Editing a nanobody against a Telluria group transcriptional regulator

The target is a transcriptional regulator from the Telluria group, possibly just one domain of it: MPDARNYFCSIEVALDCISGKWKPAIVYRLKGGALRFTELHRQVPQASRKVLTEQLRQLEADGLVVRIALDDEVPRGVCYDLTAVAQGLLPALRLLHDWGIAHAQRQHLHLRLLDERADNEDAP

The starting nanobody, numbered sequentially along its chain, is: QVQLVESGGGSVQAGGSLRLSCAASGQTSGIRVLGWFRQAPGKEREGVAALLKRVGPKYYADSVKGRFTVSLDNAKNTVYLQMNSLKPEDTALYYCAAGTVFYPGRLLPEDYNYWGQGTQVTVSA

Here is the predicted structure of the unmutated complex.
Amino acid sequence: MPDARNYFCSIEVALDCISGKWKPAIVYRLKGGALRFTELHRQVPQASRKVLTEQLRQLEADGLVVRIALDDEVPRGVCYDLTAVAQGLLPALRLLHDWGIAHAQRQHLHLRLLDERADNEDAP
Amino acid sequence: QVQLVESGGGSVQAGGSLRLSCAASGQTSGIRVLGWFRQAPGKEREGVAALLKRVGPKYYADSVKGRFTVSLDNAKNTVYLQMNSLKPEDTALYYCAAGTVFYPGRLLPEDYNYWGQGTQVTVSA
């Protein structure tokens, strides 16, 4: 059955697409192009392989991620990339990211970001 | 925005080898897929090989599998096509192409945003 949700605000439509613990991080890690599953997991290590797989399946079902079989490799693997639709979300995610850093500073929160250091002054 | 410049084309006898290069410059950060296409006289432009920028080779046409290898040098923003065991039917104008979206299951010219001007490969019997 189609999901006939009522929305009061168009922002809710966008947030539903990434409403999952790891979905914003997954989309952001894929901003530079496709990644193998193992590399994507290395960049989101707090998620178990099972949780990461489930989040990726949901993103794929929502048309935000495409799963690409690497059939010509030994051992066989998979990689994931953003669809054109999901790439349109990246500027908004960047703004949310920048706002989150500034807000954490205003609230005196101590941030510990995942293994990527690019946008965190406090990263080790 | 992105400029692609091919080089390395030429004439060779059947059984020989050539290495094509394609240097990418400009706003390359959005490029996710790099590929090679070719067009023989009187034929449609067809996909030869493609790779995903951060993953590696993803596609080879059946007619070139085992003979051609696509690779990327990230430091130079240069994609290569190593062509071994060349046959007269490999004679074509070879184009480098770059795309901002990869569409699984196909290698079609309309999916690519940027194109080089082509480099001629001629294989004599």
């Amino acid at each position: 059955m189609p999901d006939a949700r009522n929305y009061f605000c168009s922002i809710e439509v966008a947030l539903d697409c990434i409403s999952g613990k790891w979905k914003p991080a997954i989309v952001y890690r894929l901003k530079g192009g496709a990644l193998r599953f193992t590399e994507l997991h290395r960049q989101v290590p707090q998620a178990s392989r099972k949780v990461l797989t489930e989040q990726l399946r949901q993103l794929e079902a929502d048309g935000l991620v495409v799963r690409i079989a690497l059939d010509d490799e030994v051992p066989r693997g998979v990689c994931y990339d953003l669809t054109a639709v999901a790439q349109g979300l990246l500027p908004a995610l960047r703004l949310l990211h920048d706002w989150g850093i500034a807000h954490a500073q205003r609230q005196h929160l101590h941030l510990r970001l995942l293994d990527e250091r690019a946008d965190n002054e406090d990263a080790p | 925005q992105v400029q692609l410049v091919e080089s390395g084309g030429g004439s060779v006898q059947a059984g020989g080898s050539l290495r094509l290069s394609c240097a990418a410059s400009g706003q390359t950060s959005g490029i996710r897929v790099l590929g090679w296409f070719r067009q023989a006289p009187g034929k449609e432009r067809e996909g030869v090989a493609a790779l995903l920028k951060r993953v590696g080779p993803k596609y080879y046409a059946d007619s070139v599998k085992g003979r051609f290898t696509v690779s990327l040098d990230n430091a130079k923003n240069t994609v290569y096509l190593q062509m071994n065991s060349l046959k007269p039917e490999d004679t074509a104008l070879y184009y480098c192409a770059a795309g901002t979206v990869f569409y699984p299951g196909r290698l079609l010219p309309e999916d690519y945003n940027y194109w080089g001007q082509g480099t001629q490969v001629t294989v004599s019997a």

All structures and changes in binding described here are predictions; nothing was measured.

1. What happens when R32L and V101A are made together? Arg32 in the binder's CDR1 forms a salt bridge with target Asp81, hydrogen-bonds to the Leu30 and Lys31 backbones, and rests against Gly33 and Gln87. Val101 in CDR3 touches target Ala84. The variant is predicted to bind far worse, and the starting design remains the current lead. No reliable pose emerges, possibly because leucine can supply none of arginine's polar bonds, though either edit could be responsible.

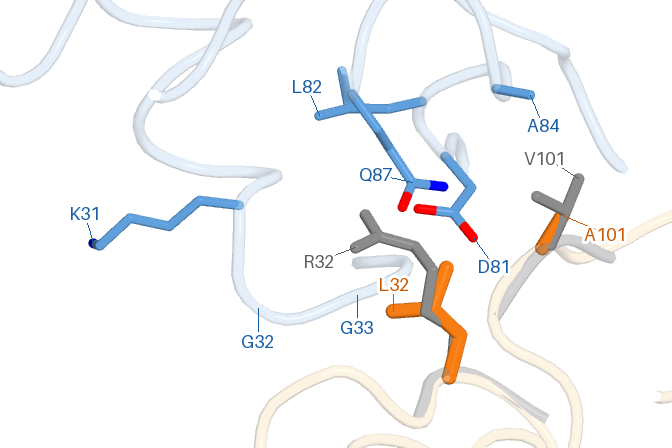
R32L and V101A are laid onto the earlier pose near target Lys31, Asp81 and Ala84, with old side chains gray, new ones orange and target residues blue. Only one of the repeated predictions is pictured each time, with dashes for its possible hydrogen bonds; only those that persist from model to model count as bonds in the text.

2. How do S29D and K58L fare? The binder's Ser29 has no lasting target contact, while Lys58 in CDR2 lies against target Ile68 and hydrogen-bonds to the Ala69 backbone. Predicted affinity increases, and this variant becomes the current lead. Asp29 also stays clear, and Leu58 only grazes target Ile68 and Leu70. Leucine may suit those greasy neighbors, but such light contact does not explain the gain.

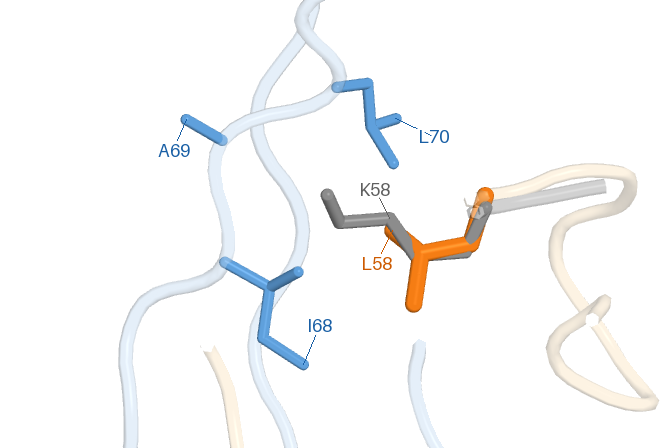
K58L is shown beside target Ile68, Ala69 and Leu70.

3. What does R54N do in CDR2? Arg54 hydrogen-bonds to the target backbone at Arg29, Gly32 and Gly33, and nestles against both glycines and Leu35. The edit is predicted to weaken binding and is dropped. Asn54 bonds to the backbone at target Gly32 and Ala34, and the binder's Val55 loses touch with Leu35. The shorter side chain probably cannot span this loop as arginine does.

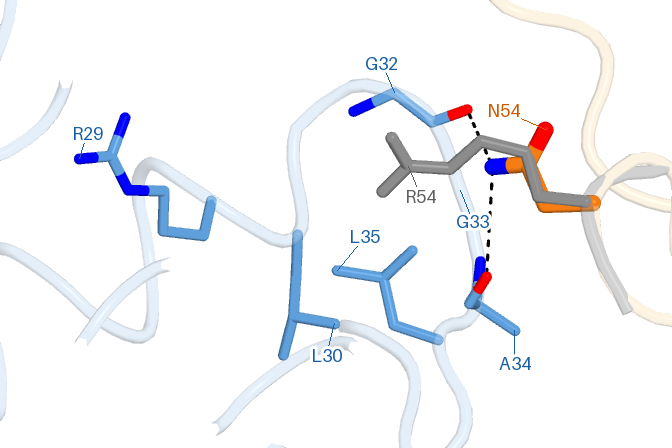
R54N is shown with target Arg29, Gly32, Gly33, Ala34 and Leu35.

4. What about P57T, at a CDR2 proline with no steady target contact? It is predicted to be very damaging, so the proline stays. Thr57 reaches target Leu70, but the binder's Val55 loses Arg36 and Leu70, and Arg54 loses its bond to Gly32. The rigid proline may hold the loop in a shape that positions its neighbors.

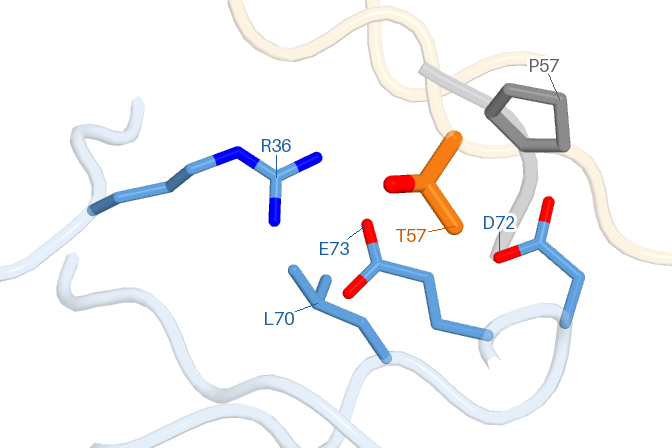
P57T is shown near target Arg36, Leu70 and Asp72.

5. How does the binder respond to R32S with V101S? Serines replace the arginine paired with target Asp81 and the valine on Ala84. This variant is predicted to bind worse and is set aside. Ser32 hydrogen-bonds to target Asp81 and the Ala34 backbone, Ser101 to the backbone from Leu82 to Ala84, and the binder's Phe102 gains a backbone bond to Asp81. These new bonds apparently do not repay the lost salt bridge and nonpolar contact.

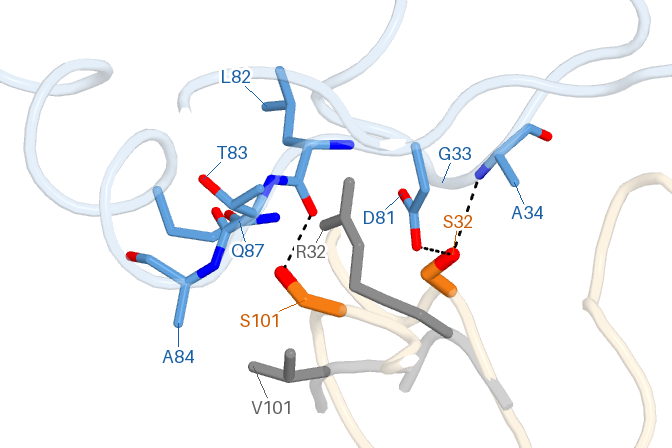
R32S and V101S are shown with target Ala34, Asp81, Leu82, Thr83 and Ala84.

6. Does the charge removed by D29N matter? The binder's Asp29 has no regular partner on the target. The edit is predicted to be tolerated, with binding about the same, and the current lead stands. Asn29 merely brushes Asp122 and Ala123 at the target's tail, so charge here seems to count for little.

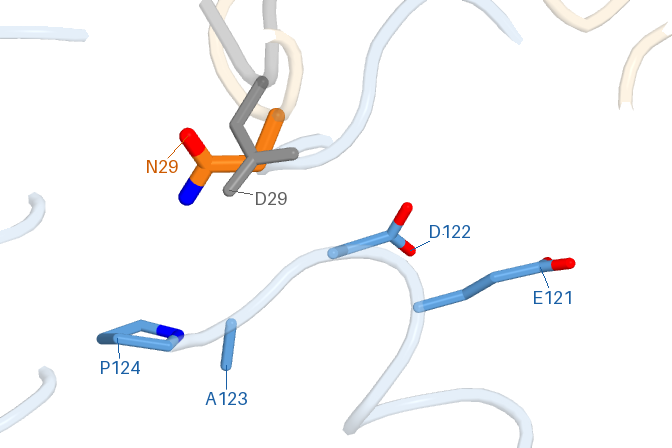
D29N is shown near target Glu121, Asp122, Ala123 and Pro124.

7. What follows from V101I and F102R in CDR3? Val101 sits on target Ala84, and Phe102 on Ile68. Predicted affinity decreases, and neither edit is kept. Ile101 makes a backbone bond to target Gln87 while the binder's Thr100 loses its own, and Arg32 leaves Gly33. Arg102 only skims Ala84 and Gln87, so giving up the hydrophobic contact with Ile68 is a plausible cost.

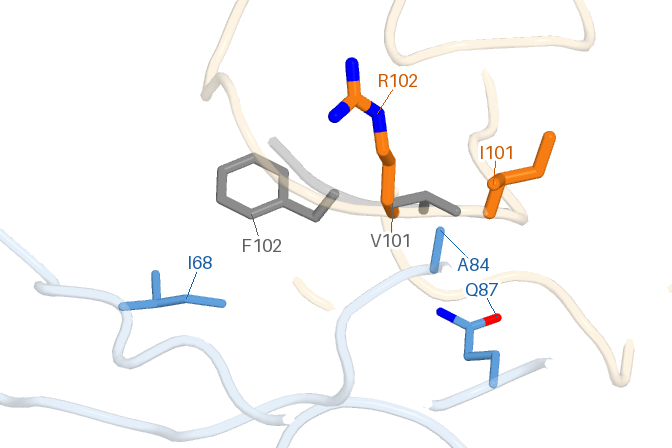
V101I and F102R are shown with target Ile68, Ala84 and Gln87.

8. Where do P57A and F102E take the design? The binder's Pro57 makes no steady contact, and Phe102 covers target Ile68. The pair is predicted to weaken binding greatly and is discarded. The complex cannot be modelled with confidence. Alanine may loosen CDR2, and glutamate would bring a negative charge near both Ile68 and the acidic Asp81, but these effects cannot be separated.

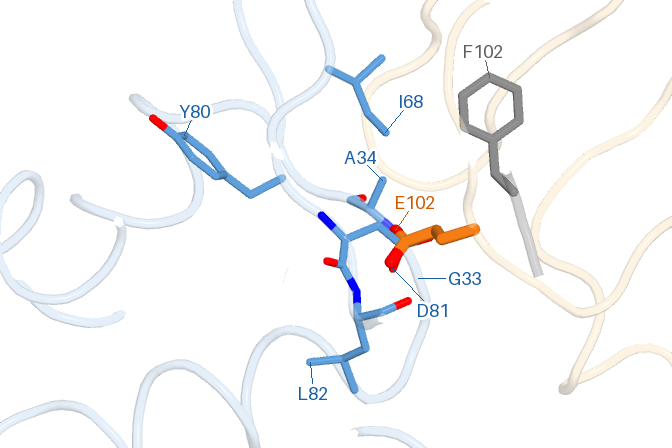
F102E is laid onto the earlier pose near target Ile68, Tyr80 and Asp81.

9. What is the effect of R32K and V101L? Both preserve the general chemistry, at the arginine that bridges to target Asp81 and the valine touching Ala84. The variant is predicted to bind much worse and goes no further. Lys32 rests on target Gly32 and Gly33 without the salt bridge or backbone bonds, and Leu101 shifts to Gln87, which the binder's Thr100 releases. Binder Tyr60 and Pro104 gain contacts with target Asp72 and Ile68, respectively. Positive charge alone seems insufficient at position 32, although the leucine may share the blame.

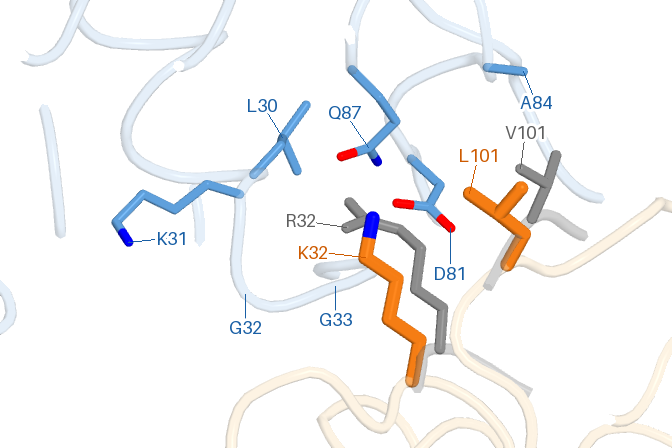
R32K and V101L are shown with target Gly32, Gly33, Asp81, Ala84 and Gln87.

10. How does R32S combine with P57N? These remove the binder arginine that bonds to target Leu30, Lys31 and Asp81, along with the noncontacting proline. The combination is predicted to be very harmful, and the current lead is retained. No dependable pose is found. The drop exceeds that of R32S with V101S, which is consistent with a structural role for Pro57.

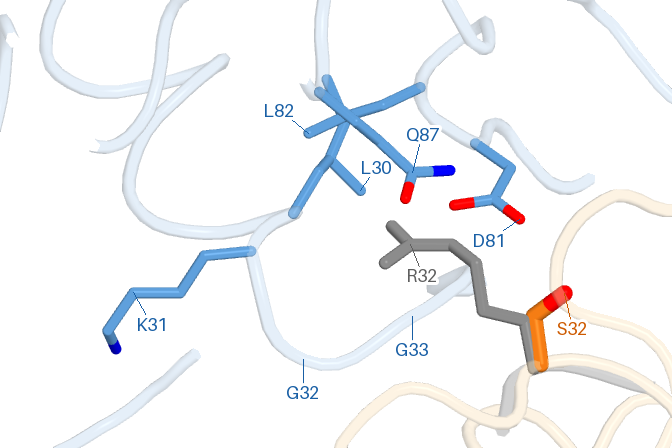
R32S is laid onto the earlier pose near target Leu30, Lys31 and Asp81.

11. What do V55E and V101Q bring? Val55 in CDR2 fits among target Ala34, Leu35, Arg36, Leu70 and Cys79, while Val101 meets Ala84. Predicted affinity decreases sharply, and both valines stay. Gln101 still touches Ala84, but the pose shifts. Glu55 bonds to the target's Ala34 and Arg36 backbones and contacts Glu39, leaving Leu70 and Cys79, while the binder's Arg54 loses its bonds to both glycines. A charged group probably fits this largely nonpolar patch poorly.

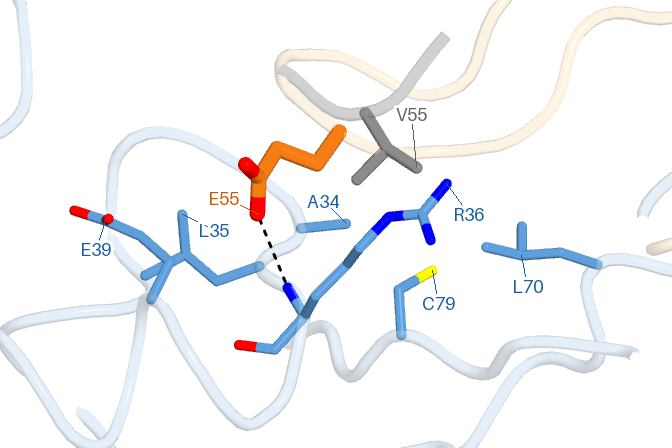
V55E is shown with target Ala34, Leu35, Arg36, Glu39, Leu70 and Cys79.

12. And if V55E is paired with R32S? This changes both the valine between target Leu35 and Leu70 and the arginine on Asp81. The variant is predicted to bind far worse and is not pursued. Its placement on the target is uncertain, perhaps because two well-connected residues are lost at once.

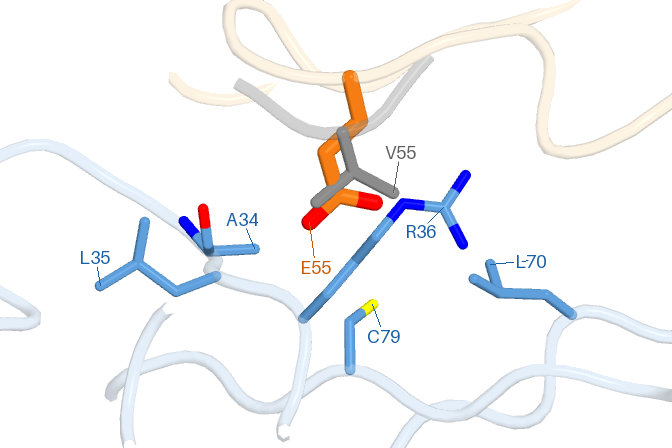
V55E is laid onto the earlier pose among target Leu35, Arg36, Leu70 and Cys79.

13. What does F102I do on its own? The binder's Phe102 lays its ring against target Ile68. The edit is predicted to strengthen binding and joins S29D and K58L in the current lead. Ile102 keeps Ile68 and also touches target Asp81, although the binder's Arg54 loses its bond to Gly32. A compact, branched hydrophobic side chain seems to fit here better than a flat ring.

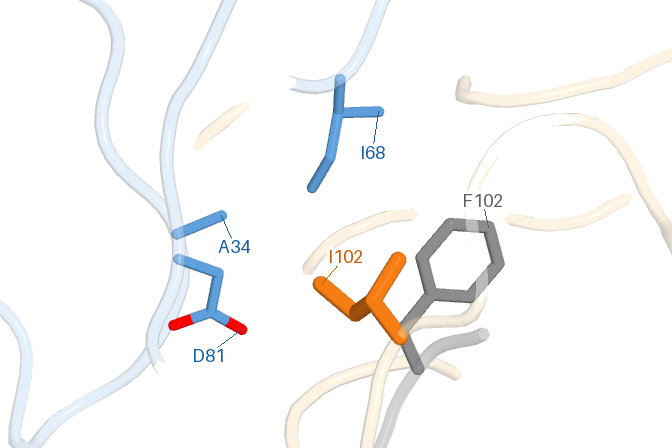
F102I is shown with target Ala34, Ile68 and Asp81.

14. How do R54A and I102Y compare? Arg54 now bonds to the target's Arg29 and Gly33 backbones, and Ile102 touches Ile68 and Asp81. The pair is predicted to be severely damaging and is left behind. Ala54 retains only a touch on Gly33, and Tyr102 only Ile68. The binder's Val55 loses target Leu35, and framework Lys65 loses a salt bridge to target Asp72. Losing arginine's bonds is a likely cause, as with R54N, though the returning ring may contribute.

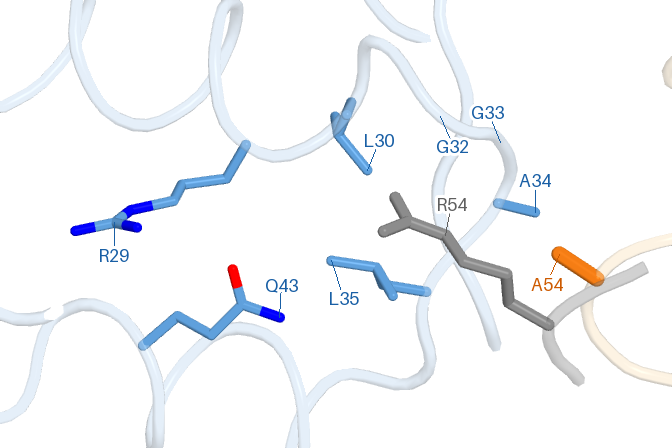
R54A is shown with target Arg29, Gly32, Gly33 and Leu35.

15. What comes of the aromatic edits V55Y and V101F? The binder's Val55 occupies the patch around target Leu35, Leu70 and Cys79, and Val101 rests on Ala84. They are predicted to weaken binding substantially, so the current lead holds. Tyr55 keeps most of valine's partners, and Phe101 spreads over target Thr83, Ala84 and Gln87. However, the binder's Arg54 loses its bonds to Arg29 and Gly33, suggesting that the added bulk displaces it.

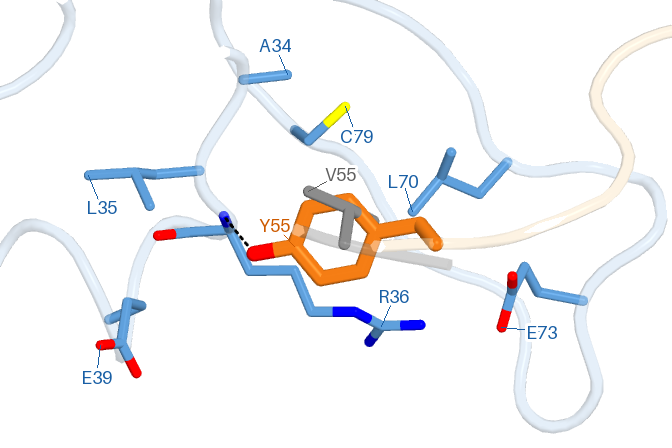
V55Y is shown with target Leu35, Arg36, Leu70 and Cys79.

16. Do D29S and K53R change anything? Neither the binder's Asp29 nor its Lys53 consistently touches the target. The edits are predicted to be harmless but bring no clear gain, and are not adopted. Both new residues stay off the target, while binder Arg54 regains its bond to Gly32. Since restoring Ser29 seems to cost nothing, K58L is the likelier source of the gain in variant 2.

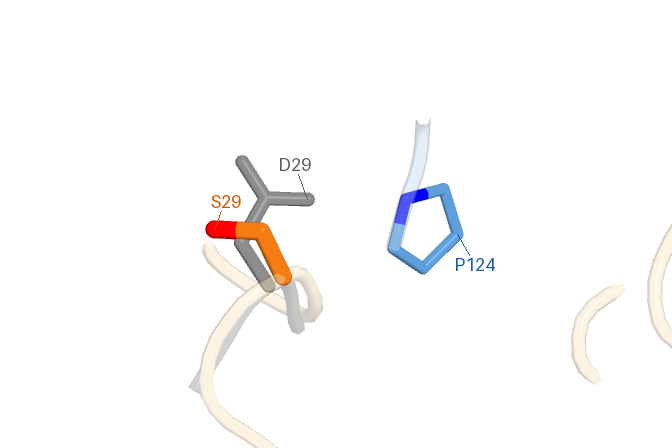
D29S is shown near target Pro124.

17. What happens with L58V and Y59R in CDR2? Leu58 lightly touches target Ile68, Ala69, Leu70 and Asp72, and Tyr59 just reaches Asp72. The variant is predicted to bind worse and is not carried forward. Val58 settles against Leu70, Arg59 only grazes Asp72 despite their opposite charges, and binder Arg54 recovers its Gly32 bond. These contacts do not account for the loss.

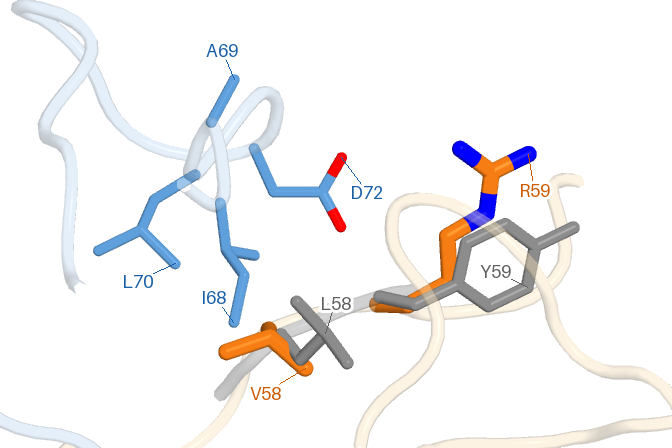
L58V and Y59R are shown with target Ile68, Ala69, Leu70 and Asp72.

The best design overall is variant 13, carrying S29D, K58L and F102I. It is predicted to bind better than the start, and its modelled interface is moderately confident. Its sequence is: QVQLVESGGGSVQAGGSLRLSCAASGQTDGIRVLGWFRQAPGKEREGVAALLKRVGPLYYADSVKGRFTVSLDNAKNTVYLQMNSLKPEDTALYYCAAGTVIYPGRLLPEDYNYWGQGTQVTVSA

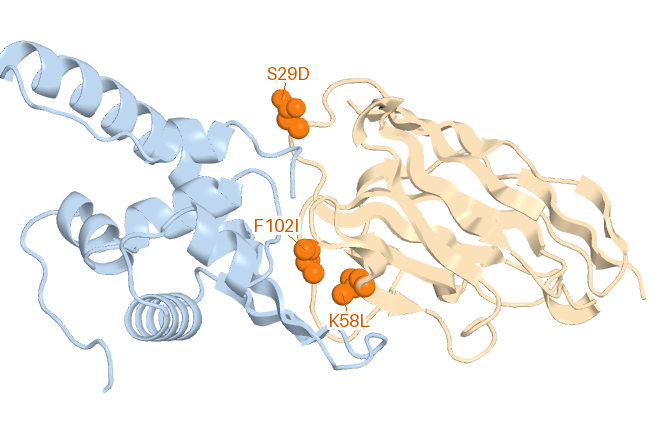
The whole final complex is shown with the target pale blue, the binder pale orange and the side chains that differ from the start as orange spheres.

Against this target, the predictions favor arginines at binder positions 32 and 54. Both hydrogen-bond to the target backbone between Arg29 and Gly33, and Arg32 also pairs with Asp81. They favor modest hydrophobic side chains alongside: Val55 by target Leu35, Leu70 and Cys79, Val101 on Ala84, Ile102 on Ile68, and probably leucine at 58. Binder Pro57 appears to support CDR2, while position 29 accepts serine, aspartate or asparagine. The remaining contacts are untested: binder Tyr60 and Lys65 with target Asp72, Thr100 with Gln87, and Pro104 with Val66.

The predictions disfavor shortening either arginine, replacing Pro57, putting charge at 55 or 102, and placing large rings at 55 and 101. Much of that evidence comes from paired edits, so it is firmest for Arg54, Pro57 and Ile102, where single edits show the preference.